The target is Rpo5, a subunit of DNA-directed RNA polymerase. Its site spans strands, helices and loops, with hydrophobic patches set among charged side chains.

Target sequence: MKVIASIDILRHELVPRFRILTEEEKKQVLERFNTTEKKLPRILADDPAVKVLKAKHGDLLEINRNSRIAGESVYYRIVV

The starting design is a helical minibinder of 86 residues: SIRELVKQLIKEMLEELKKAKSEEEFDKRYEVISGLAMGAIGEEIKRELRRKGIKASELEINKMVSKQIDILAKAAKKLQKKLFGQ

All structures and changes in binding described here come from computation, not measurement. Each mutant is built on the template, meaning the best design so far. Residues belong to the binder unless assigned to the target.

The first mutant is D27S+N62H. D27, on helix 2, touches target P48 and forms a salt bridge with target K51. N62, on helix 3, meets the target's P41, Y75 and Y76 backbone. The predicted outcome for binding is a decline. S27 loses the bridge, while H62 shifts toward target F33 and hydrogen-bonds to the backbone of target V74 instead of Y76. Either change could be responsible.

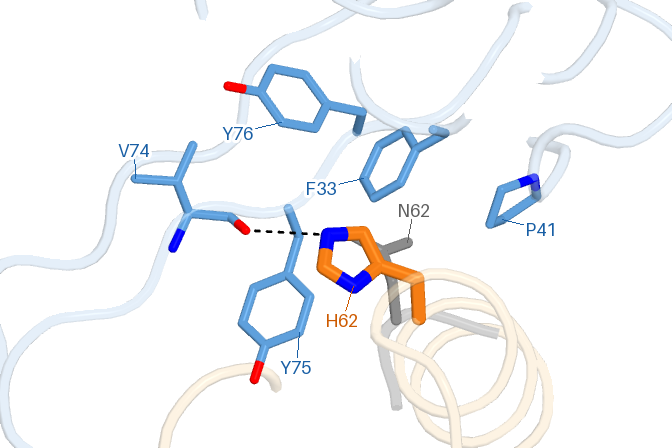
N62H beside target F33, P41 and V74 to Y76, with the old side chain gray, the new one orange and target residues blue. Throughout, dashed lines are the polar contacts of just the one model drawn; the text follows the consensus of the predictions, so the two can differ.

In S34L+K63Y, helix 2 loses a serine that grazes target F18, and helix 3 a lysine that touches target P41 and hydrogen-bonds to the target's K39 backbone. Set against the template, this is modelled as a far weaker binder. No reliable pose emerges, so the cause stays open.

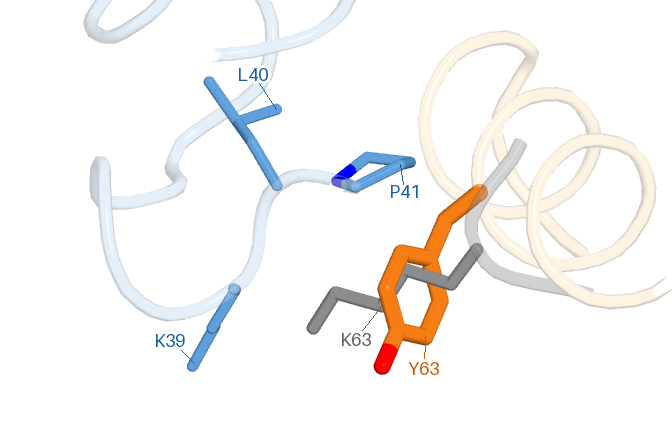
K63Y beside target K39, L40 and P41.

E31D shortens a helix 2 side chain that rests against target F18, A49 and V52. With this replacement, affinity will probably fall sharply. The complex cannot be placed with confidence, but since the charge is unchanged, glutamate's extra reach seems to matter.

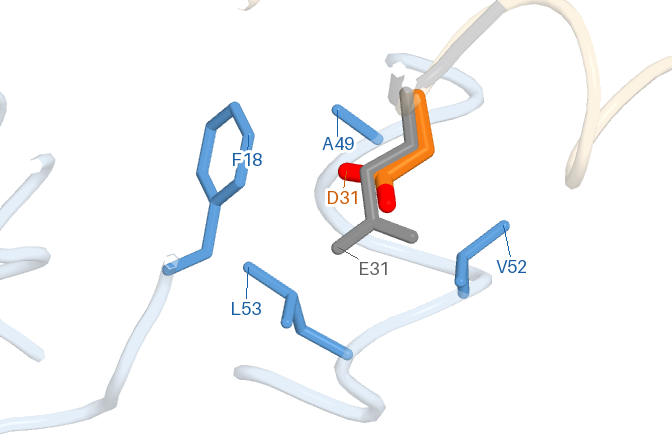
E31D beside target F18, A49, V52 and L53.

S66D replaces a helix 3 serine that hydrogen-bonds to the target's R77 and R42 backbone. The result is a large predicted loss of affinity, with no dependable pose. Despite the nearby arginines, a carboxylate may fit poorly where a small hydroxyl can donate a hydrogen bond.

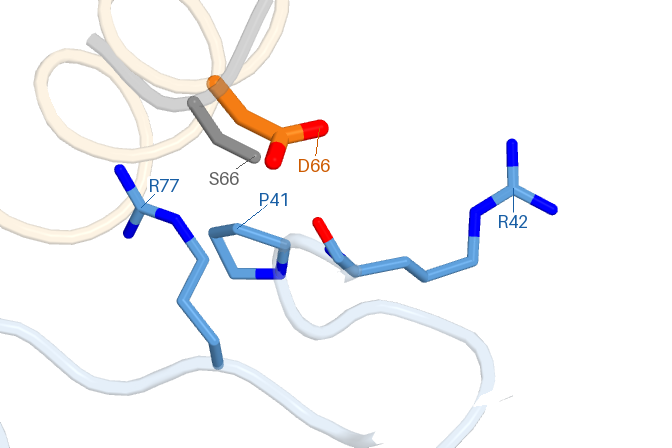
S66D beside target P41, R42 and R77.

G39N adds a side chain on helix 2, where glycine only brushes target R65. Judged against the template, the mutant's predicted hold is firmer. N39 lies against that arginine, plausibly filling unused space. G39N joins the template.

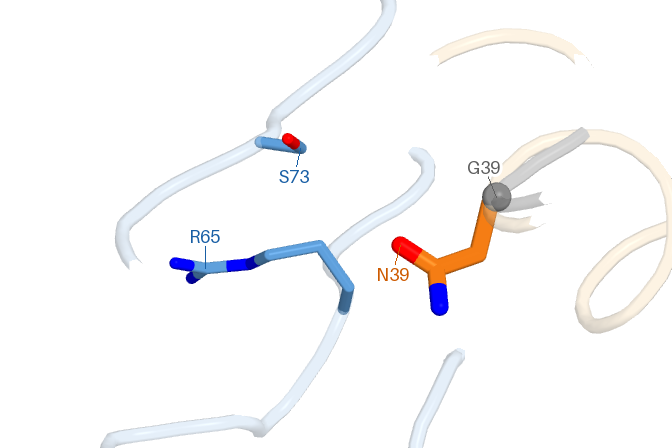
G39N beside target R65 and S73.

M13W+I33E alters M13 on helix 1, marginally in contact with target I4, and I33 on helix 2, which nestles against target I4 and I7. Affinity is estimated to be far below the template's, and the pose is uncertain. Placing a charge against two isoleucines is a likely cost, though the bulky tryptophan may contribute.

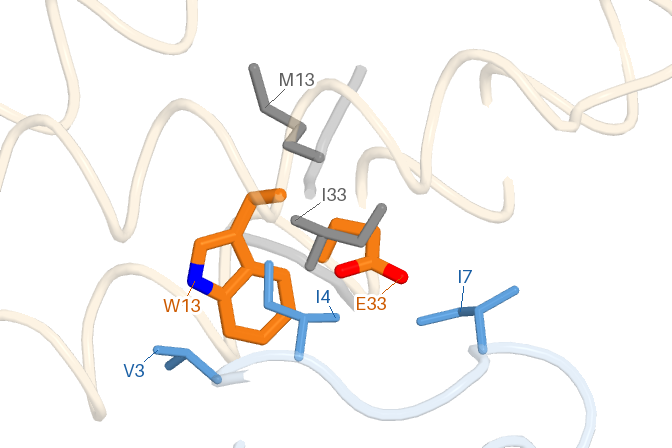
M13W+I33E laid onto the template's pose, beside target V3, I4 and I7.

V32M+N62W enlarges V32, which touches target I7 from helix 2, and N62, still beside target P41, Y75 and Y76. The computed outcome is essentially no change in binding, and the template stays. M32 adds target R11 and V15, while W62 adds target F33 and L40 and moves its hydrogen bond to the target's V74 backbone. However, E58 loses its salt bridge with target R32, which may offset the broader packing.

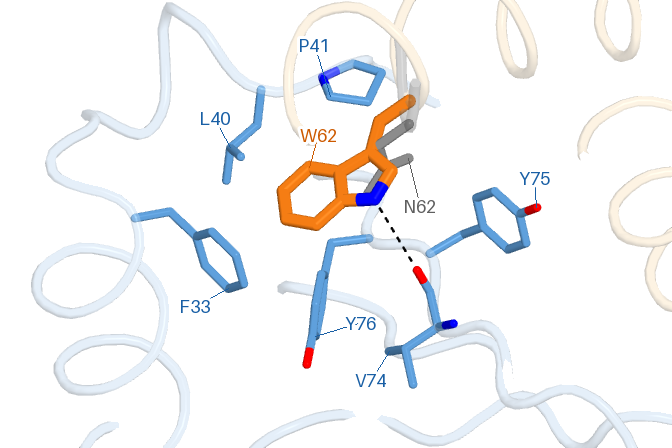
N62W beside target F33, L40, P41 and V74 to Y76.

L59A trims a helix 3 leucine seated on target F33 and T35. The mutant is predicted to bind much more weakly than the template. It has no trustworthy pose, but alanine is presumably too short to cover this patch.

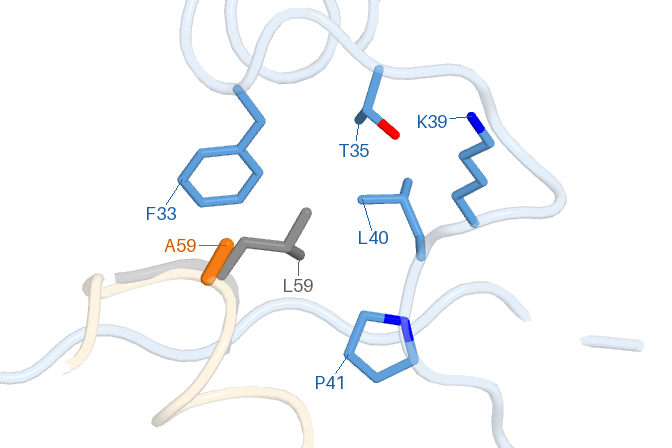
L59A laid onto the template's pose, beside target F33, T35 and K39 to P41.

N62D+I69M changes two helix 3 residues: N62, which touches target P41 and Y75 and bonds to the target's Y76 backbone, and I69, which skims target R77. Affinity is expected to increase. D62 keeps the asparagine's contacts and adds a salt bridge to target R77, although S66 loses its bond to that arginine and N39 leaves target R65. M69 remains peripheral, so the bridge is the likelier explanation, but neither replacement is tested alone. Both are carried forward.

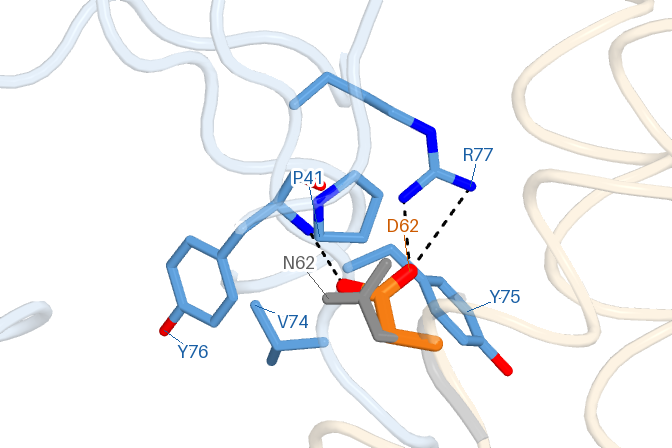
N62D beside target P41 and V74 to R77.

R29K swaps one positive side chain for another on helix 2, where R29 now scarcely reaches target I7. A large loss of affinity is predicted, and no convincing pose is found. So faint a contact does not explain the result.

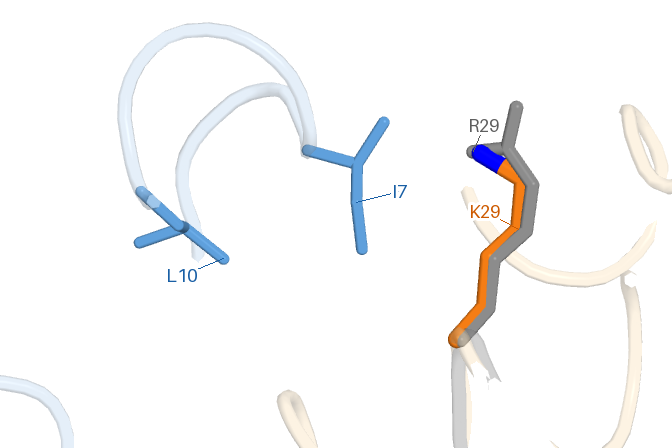
R29K beside target I7 and L10.

L36F+M38G acts on helix 2, where L36 grazes target V3 and M38 sits against target F18, I63 and Y75. The modelled hold is much looser than the template's, with no settled pose. Removing methionine probably uncovers a hydrophobic patch, and glycine may weaken the helix, but the phenylalanine could also be at fault.

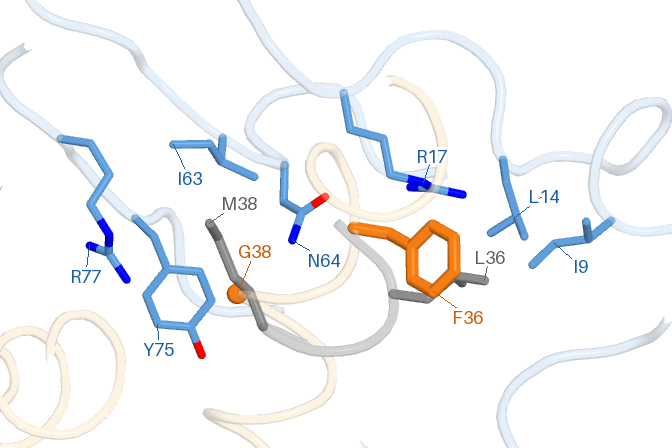
L36F+M38G laid onto the template's pose, beside target residues including L14, R17, I63 and Y75.

S34Y+G35Y puts two rings on helix 2, where S34 lightly touches target F18 and A49 and the G35 backbone hydrogen-bonds to target N64. Estimated affinity is far lower than the template's. Y34 reaches target F18, I43 and R77, and Y35 meets target P16, I63 and R65. Yet M38 loses target F18 and S66 loses target P41, suggesting that the added bulk disturbs a close fit.

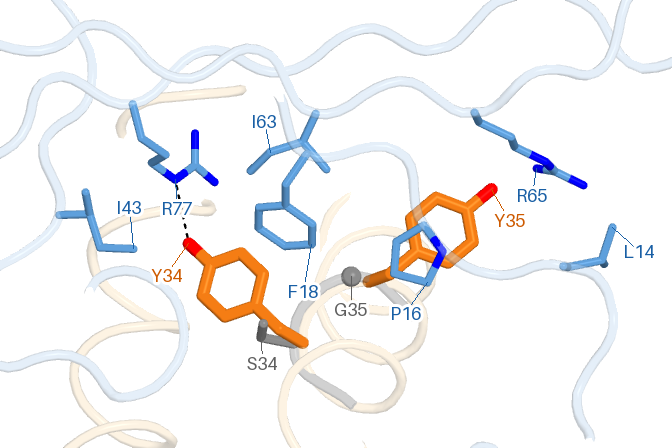
S34Y+G35Y beside target residues including P16, F18, I43, I63, R65 and R77.

E43K reverses the charge of a helix 2 glutamate lying against target E72. The predicted outcome for binding is an improvement. K43 only skirts the target loop from I69 to E72, so relief of repulsion is a likelier cause than new packing. E31 also trades target V52 for target P16 and R17, bonding to the latter's backbone. E43K enters the template.

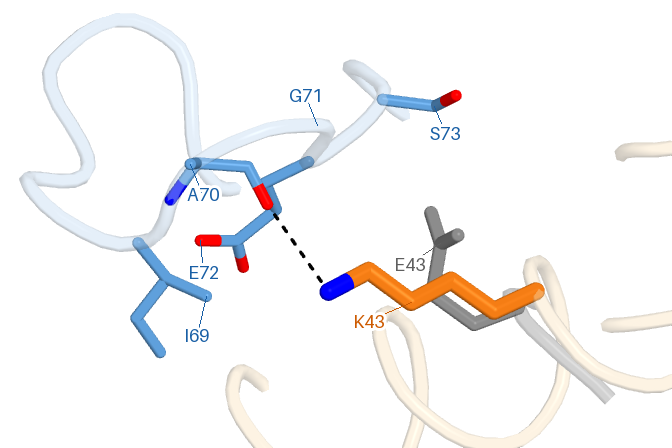
E43K beside the target loop from I69 to S73.

L36D puts an acid in place of the leucine that now leans on target R17. Compared with the template, it is computed to be a far weaker binder. D36 forms a salt bridge with target R65, but E16, E23 and G35 lose their respective contacts with target I7, K51 and N64. The new charge pair apparently cannot repay these losses and the leucine's packing.

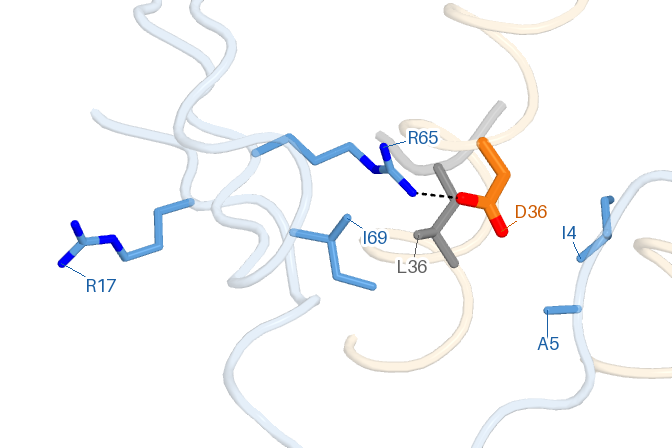
L36D beside target I4, A5, R17, R65 and I69.

E12R+Y30H replaces E12 on helix 1, which touches target I4 and hydrogen-bonds to its backbone, and Y30 on helix 2, which covers target P48 and A49. Affinity will probably drop steeply, and the pose is unresolved. Arginine cannot accept a hydrogen bond as glutamate does, and histidine offers less packing surface, so either could be the cause.

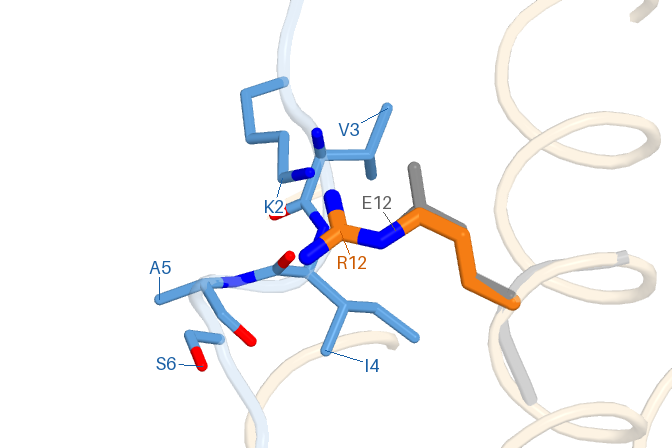
E12R laid onto the template's pose, beside target K2 to S6.

L9I changes the branching of a helix 1 side chain in contact with target V3 and I4. The prediction is a large affinity loss, without a reliable pose. Both residues are hydrophobic, so shape or isoleucine's lower helix preference may be responsible.

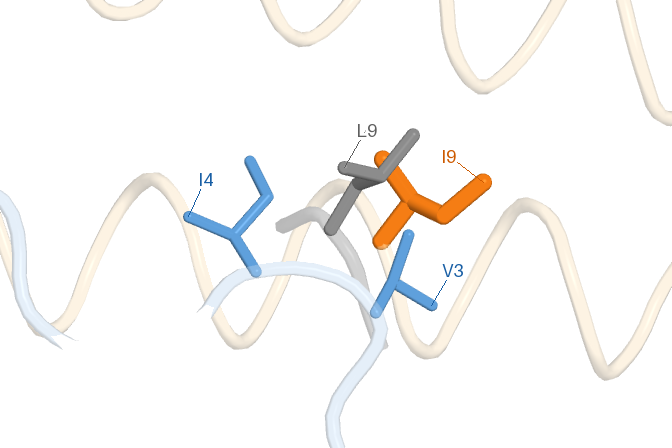
L9I beside target V3 and I4.

The best design is G39N+E43K+N62D+I69M, predicted to bind far better than the start: SIRELVKQLIKEMLEELKKAKSEEEFDKRYEVISGLAMNAIGKEIKRELRRKGIKASELEIDKMVSKQMDILAKAAKKLQKKLFGQ

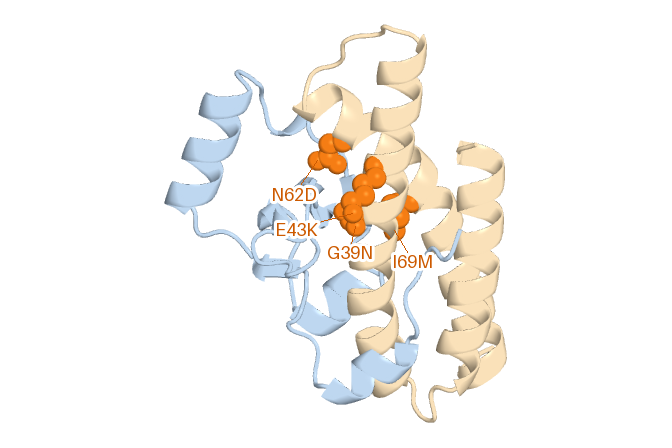
The final complex, with the target pale blue, the binder pale orange and side chains that differ from the start as orange spheres.

The predictions favor a binder that covers this target's hydrophobic patches with closely fitted side chains. Single replacements support keeping L9 against target V3 and I4, L36 against target R17, L59 near target T35, and the full length of E31 beside target F18. Paired replacements suggest, less firmly, keeping Y30, I33 and M38 for packing, E12 for its backbone bond and D27 for target K51.

Around those contacts, the predictions favor matching the target's charges, with lysine rather than glutamate at 43 near target E72, and aspartate at 62 facing target R77, tested only alongside M69. They also prefer asparagine to glycine at 39. They argue against acids at 36 and 66 and probably 33, against bulk at 34 and 35, and against assuming that a conservative swap is harmless, even at the lightly engaged R29.